# Designing a nanobody against the ParE toxin

The target is the ParE toxin of the type II toxin-antitoxin system parDE from Maricaulis.

Target sequence: MFQLVLTRPALDDLDHIARYIYTETGSIAAAQGFLEKLLARSRSMAASPFELGRPREELGPGIRSSVVGNYLIMTRYQGDVLLVLRYVEGHRALAHLLDEPPDP

Starting nanobody (VHH), numbered sequentially along the chain: QVQLVESGGGLVQAGGSLRLSCAASGIISDILMMGWYRQAPGKERELVAGIFISSGSTYYADSVKGRFTISRDNAKNTVYLQMNSLKPEDTAVYYCAALDINSPRALYWGQGTQVTVSS

The predicted pose of the binder on its target:
Amino acid sequence: MFQLVLTRPALDDLDHIARYIYTETGSIAAAQGFLEKLLARSRSMAASPFELGRPREELGPGIRSSVVGNYLIMTRYQGDVLLVLRYVEGHRALAHLLDEPPDP
Amino acid sequence: QVQLVESGGGLVQAGGSLRLSCAASGIISDILMMGWYRQAPGKERELVAGIFISSGSTYYADSVKGRFTISRDNAKNTVYLQMNSLKPEDTAVYYCAALDINSPRALYWGQGTQVTVSS
């Protein structure tokens, strides 16, 4: 069992996701519902006795990813902490985490 | 654990104003978002306003946009709902709610405060 901790970038991601959904649907209930889904998944991962998620060592040491809808939860396990690094949409954000510009 | 205490409800004439308060206490460092729901007799509870605690971003249902303003006092861990230009349709029990990052619950709820708008 791990303590769930969100980084500041992960908190900012949740705000951005909520605003995006609100802008697209006009519904604060839909935005809040999806945030609840992301958090419920994150808490479920922290409650597991095992480290969950697909290893993503190419993005950095100990980084793992887990899928929720069109989003990924990017995590790192550190002792008894499950650290959420980012909540990101699909594979598009993985290039950003590598700090590589998508430019030619 | 989070406890939420609402206040500020009451009876007001149409066109009038009320300000609701919701004080949060307990383990509050992990609150992501706070908001106000309302439930009129015979209707489902609806989310009317929300505020994202870290950024202060605010969100409103179309039925209250332009009339209601949600805000917070960082020092007091309190959110407010300023309700202006009240209509009889706004009559409901108003509930404060908090979305907590680490709670096994989806939402924490207050006890509710009655708002009655007379025509």
């Amino acid at each position: 069992m791990f303590q769930l901790v969100l980084t500041r970038p992960a908190l900012d991601d949740l705000d951005h996701i909520a605003r995006y959904i609100y802008t697209e649907t006009g519904s604060i209930a839909a935005a809040q519902g999806f945030l609840e889904k992301l958090l419920a998944r994150s808490r479920s991962m922290a409650a597991s006795p095992f480290e969950l998620g697909r290893p993503r060592e190419e993005l950095g040491p100990g980084i793992r990813s887990s899928v929720v809808g069109n989003y990924l939860i990017m995590t790192r396990y550190q002792g008894d902490v499950l650290l959420v690094l980012r909540y990101v949409e699909g594979h598009r954000a993985l290039a950003h985490l590598l700090d590589e510009p998508p430019d030619p | 654990q989070v406890q939420l205490v609402e206040s500020g409800g009451g009876l007001v004439q149409a066109g009038g104003s009320l300000r609701l308060s919701c004080a949060a206490s307990g383990i509050i460092s992990d609150i992501l978002m706070m908001g106000w729901y309302r439930q009129a007799p015979g209707k489902e509870r609806e989310l009317v306003a929300g505020i994202f605690i870290s950024s202060g971003s605010t969100y409103y249902a179309d039925s209250v946009k332009g009339r209601f303003t949600i805000s917070r006092d960082n020092a007091k861990n309190t959110v407010y709902l300023q309700m202006n230009s009240l209509k009889p349709e706004d009559t409901a029990v108003y509930y404060c709610a908090a979305l907590d990052i680490n709670s096994p619950r989806a939402l924490y709820w207050g006890q509710g405060t009655q708002v009655t708008v007379s025509s």

All structures and binding outcomes described here are computational predictions rather than assay results.

## 1. Y59F

The first replacement is Y59F, in CDR2. The binder's Y59 hydrogen-bonds to target D15 and rests against A18, R19, Y22 and I28. Adding Y59F is predicted to make binding weaker.

Phenylalanine keeps the ring contacts, and binder F52 now reaches target A18, but the bond to D15 disappears with the hydroxyl. That loss is the likely cost, and the starting design remains the current lead.

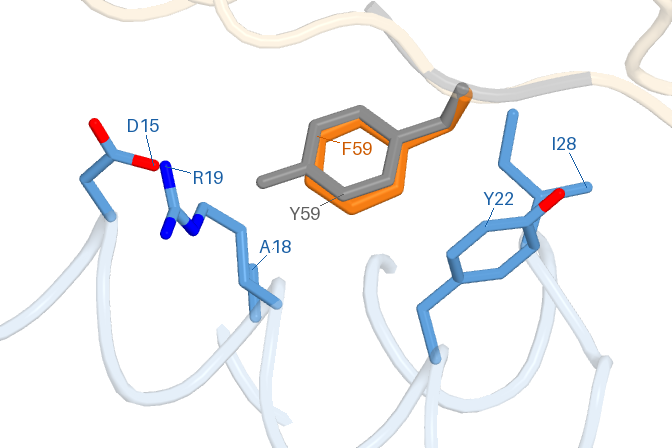
Y59F near target D15, A18, R19, Y22 and I28, with the old side chain gray, the new one orange and target residues blue. Each close-up shows one of several predicted models, with close polar atoms joined by dashes; the description keeps to bonds found in a majority of the models.

## 2. F52R

Binder F52, also in CDR2, lies against target L14 and D15. The F52R variant is predicted to bind far less avidly than the current lead.

No reliable bound arrangement emerges. Although D15 could pair with a positive charge, the site beside L14 probably needs a nonpolar side chain.

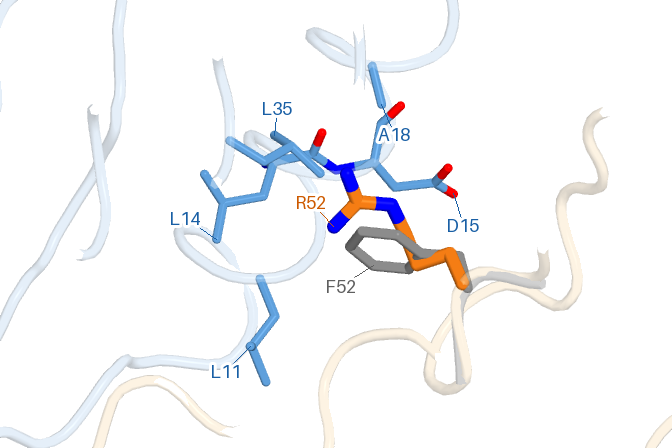
F52R laid onto the earlier design's pose, with target L11, L14, D15, A18 and L35.

## 3. S55L

In CDR2, binder S55 forms a hydrogen bond with target D15. In the prediction, S55L appears detrimental to binding.

Leucine touches target D12, D15 and H16, bonding to D15 only through its backbone. Binder F52 gains contact with A18, but L47 leaves target Q32, and the bonds from binder Y59 to D15 and D100 to R43 vanish. A bulky hydrocarbon seems a poor substitute for a small hydroxyl on this acidic surface.

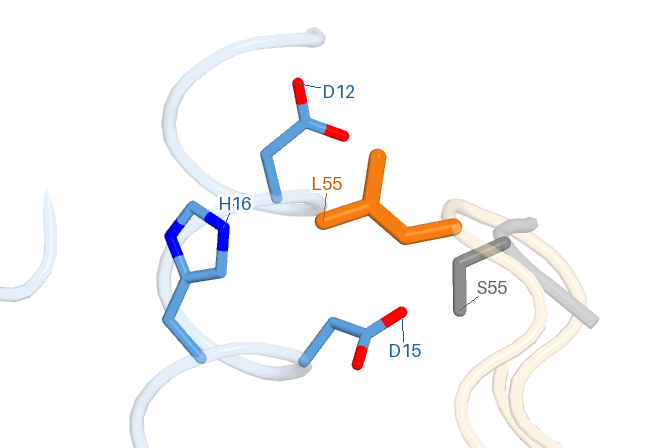
S55L with target D12, D15 and H16.

## 4. I101D

Binder I101, in CDR3, nestles against target L6 and L39 while its backbone hydrogen-bonds to R43. With I101D, the computed affinity falls sharply.

The variant cannot be placed on the target with confidence. Even with R43 nearby, pressing a carboxylate between leucines probably sacrifices both hydrophobic contact and favorable hydration.

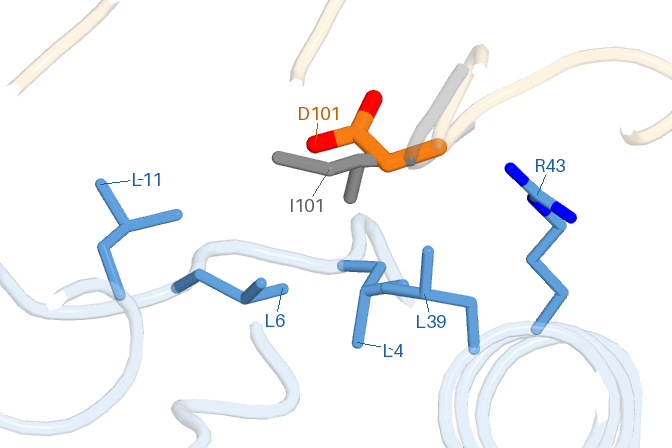
I101D with target L4, L6, L11, L39 and R43.

## 5. Y59R

Y59R replaces the binder tyrosine that bonds to target D15 and covers A18, R19, Y22 and I28. The modelled interaction loses a great deal of strength against the current lead.

No dependable binding geometry is found. Phenylalanine's smaller penalty suggests that the ring matters more than the hydroxyl, and arginine may also be repelled by target R19.

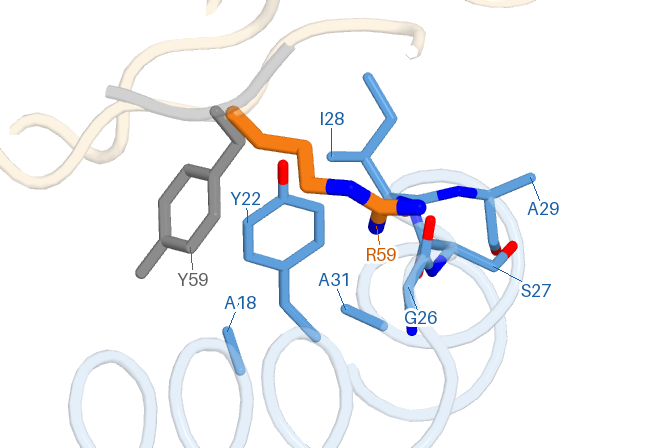
Y59R laid onto the earlier design's pose, with target A18, Y22, G26, S27, I28, A29 and A31.

## 6. L107I

Binder L107, in CDR3, only grazes target Q32 and E36. Adding L107I is expected to make binding weaker.

Isoleucine makes the same faint contacts, so these do not explain the result. Branching closer to the backbone might alter the loop's shape.

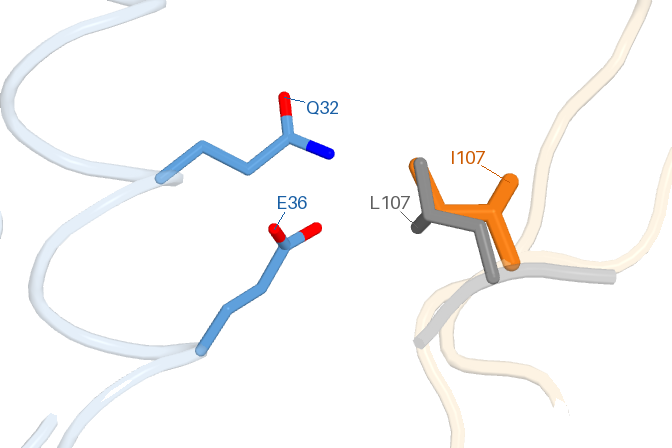
L107I with target Q32 and E36.

## 7. L32Y

In CDR1, binder L32 sits against target L14. The L32Y variant is predicted to bind much less avidly than the current lead.

The prediction settles on no convincing complex. A large, rigid ring with a polar tip probably fits poorly among the target's leucines.

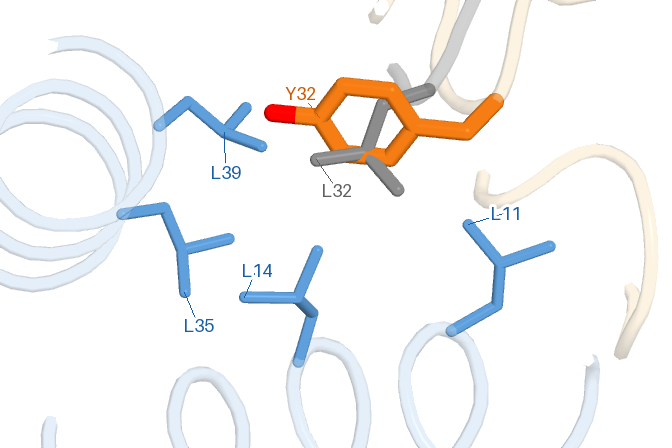
L32Y with target L11, L14, L35 and L39.

## 8. A106P

Binder A106, in CDR3, makes marginal contact with target E36. A106P appears inconsequential for predicted binding.

Proline is just as peripheral, and the loop seems to tolerate its constrained backbone without profiting from it. The replacement is not kept.

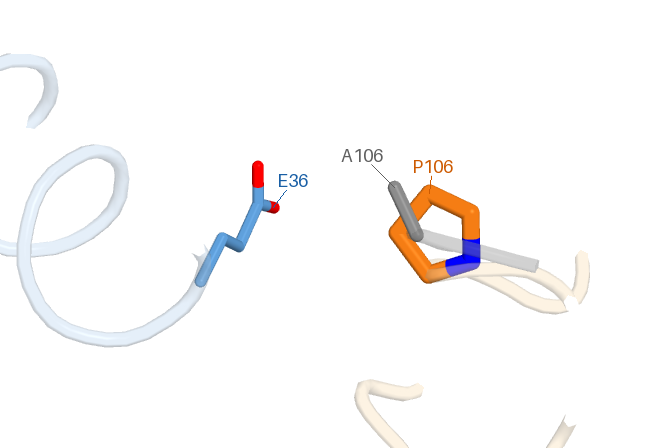
A106P with target E36.

## 9. R105Y

Binder R105, in CDR3, has no persistent contact with the target. With R105Y, the computed affinity holds about steady.

Tyrosine brushes target R43, while binder L99 loses contact with E36. This position probably contributes little, and the starting design is still the current lead.

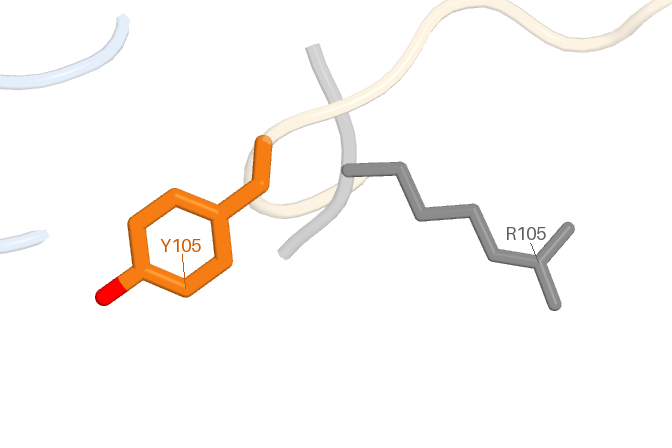
R105Y, with no target residue close enough to be drawn.

## 10. S55R

S55R replaces the binder serine that hydrogen-bonds to target D15. The modelled interaction loses strength against the current lead.

Arginine forms a salt bridge with target D12 but gives up the D15 bond, and binder I101 loses contact with L39. Together with S55L, this suggests that the short bond to D15 is worth more than what a longer side chain can reach.

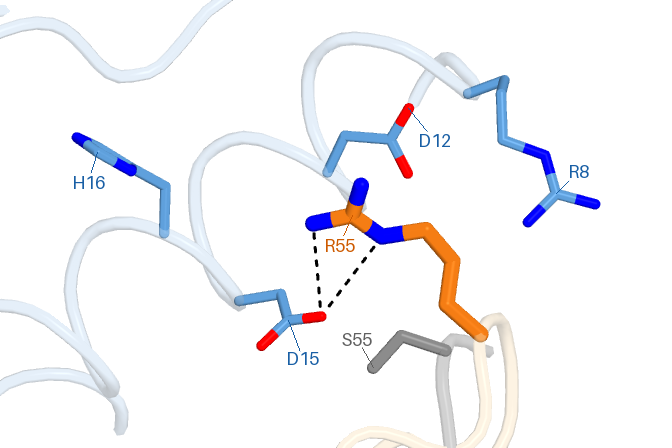
S55R with target R8, D12, D15 and H16.

## 11. N102Q

Binder N102, in CDR3, hydrogen-bonds to the backbone of target L4, which lies in a strand. Adding N102Q is predicted to make binding tighter.

Glutamine makes the same bond, so no new contact accounts for the gain. Its extra methylene may let the amide reach the strand with less strain. This variant becomes the current lead.

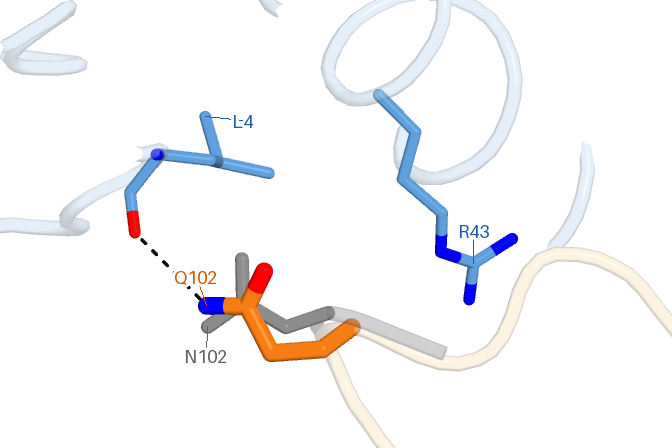
N102Q with target L4 and R43.

## 12. Q102L

Q102L replaces the binder glutamine now bonded to the backbone of target L4. The variant is expected to bind less avidly than the current lead.

Leucine touches L4 but cannot hydrogen-bond through its side chain, and binder Y59 also loses a bond to the backbone of target D15. The exposed strand backbone seems to prefer an amide partner, so Q102 stays.

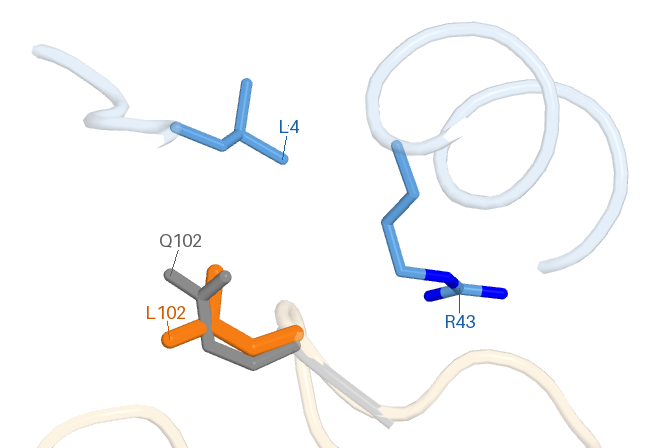
Q102L with target L4 and R43.

## 13. L32M

L32M changes the binder's CDR1 leucine that contacts target L14. In the prediction, it appears strongly detrimental to binding.

Methionine reaches target L11 and L39 as well as L14, and binder K65 gains contact with Y22. However, binder I101 loses L39, and Y59 loses its bonds to D15. The longer chain may crowd its neighbors. As with tyrosine, being hydrophobic seems insufficient without leucine's compact shape.

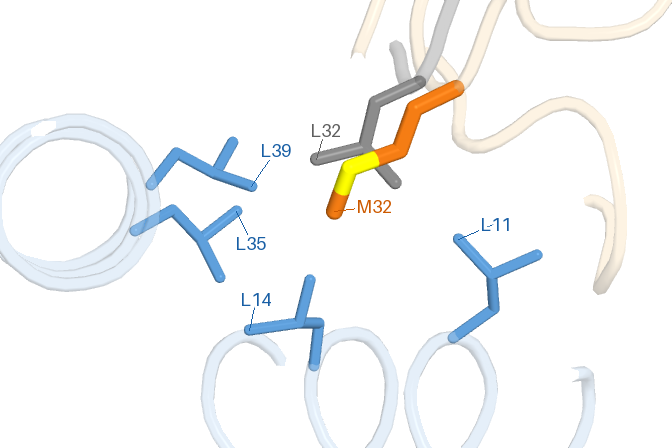
L32M with target L11, L14, L35 and L39.

## 14. F52I

In the current lead, binder F52 contacts target L14, D15 and L35. With F52I, the computed affinity rises.

Isoleucine keeps only the D15 contact. Binder M33 now meets target Q32, Y59 trades its bonds to D15 for one to the backbone of R19, and S57 loses its bond to R19. A smaller side chain that, unlike arginine, remains nonpolar may let the surfaces settle together better, though the contacts alone do not establish this. N102Q/F52I becomes the current lead.

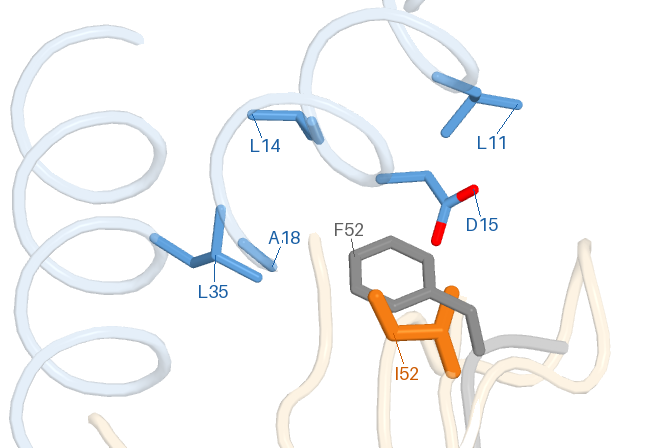
F52I with target L11, L14, D15, A18 and L35.

## 15. L99W

Binder L99, in CDR3, leans on target E36 and L39. The modelled interaction of the L99W variant is far weaker than that of the current lead.

Tryptophan touches target Q32 and hydrogen-bonds to E36, but neither it nor binder I101 contacts L39. The recently gained contacts of binder M33 and Y59 also disappear. The bulky ring probably disrupts hydrophobic packing that its hydrogen bond cannot replace.

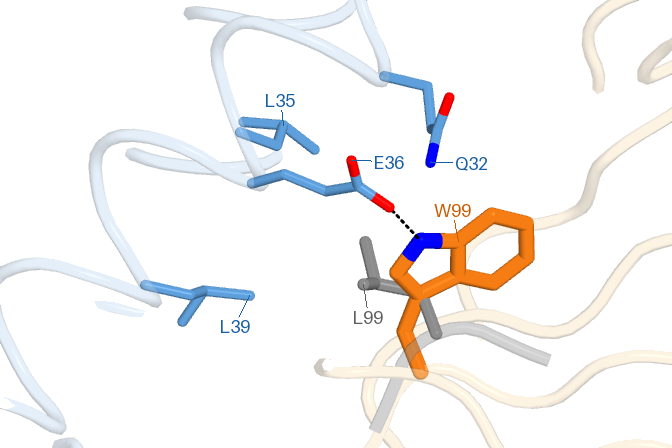
L99W with target Q32, L35, E36 and L39.

## 16. S54R

Binder S54, in CDR2, makes only glancing contact with target R8. Adding S54R is predicted to make binding tighter.

Arginine lies along target R8 and L11 and forms a salt bridge with D12, which apparently outweighs the like charge of R8. Unlike S55R, it reaches D12 while preserving the bond from binder S55 to D15. The replacement is kept.

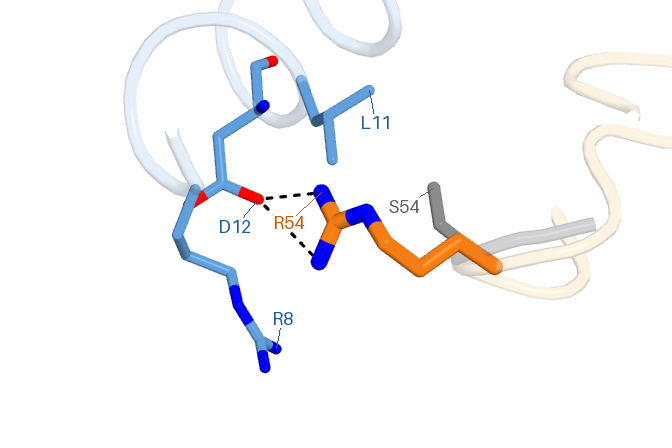
S54R with target R8, L11 and D12.

## The resulting design

The best design is F52I/S54R/N102Q. It is predicted to bind far better than the starting nanobody, with a confidently modelled interface.

Final sequence: QVQLVESGGGLVQAGGSLRLSCAASGIISDILMMGWYRQAPGKERELVAGIIIRSGSTYYADSVKGRFTISRDNAKNTVYLQMNSLKPEDTAVYYCAALDIQSPRALYWGQGTQVTVSS

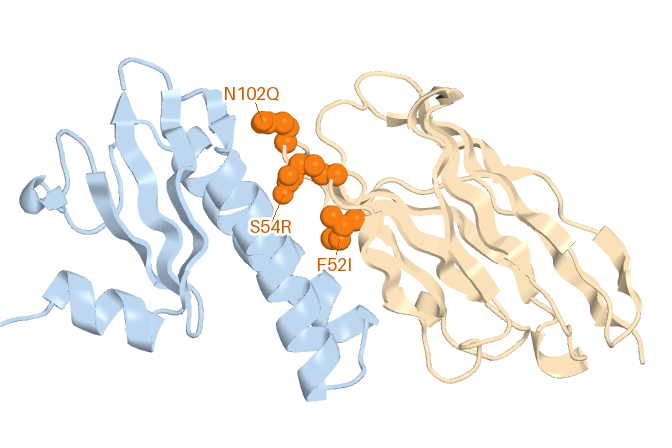
The final complex, with the target pale blue, the binder pale orange and side chains that differ from the start as orange spheres.

## What the target wants from a binder

The predictions favor compact nonpolar side chains against the target's hydrophobic surface: binder L32 at target L14, L99 and I101 at L39, and I101 also at L6. Isoleucine is preferred at binder position 52. Position 59 favors tyrosine, whose ring covers target A18, R19, Y22 and I28.

Around this core, the predictions favor polar groups of suitable reach: serine at binder position 55 for target D15, arginine at 54 for D12, and glutamine at 102 for the L4 backbone. The CDR3 backbone also bonds to target R43. Binder framework residues Y37, L47, Y60 and K65 engage target Y22, I28 and Q32, although none is varied here.

The changes to avoid, according to the predictions, are charges at binder positions 52, 59 and 101, longer or bulkier side chains at 32, 55 and 99, leucine at 102 and isoleucine at 107. The replacements at 105 and 106 make little difference. New contacts tend to be favored only when the nonpolar core and the key hydrogen bonds stay in place.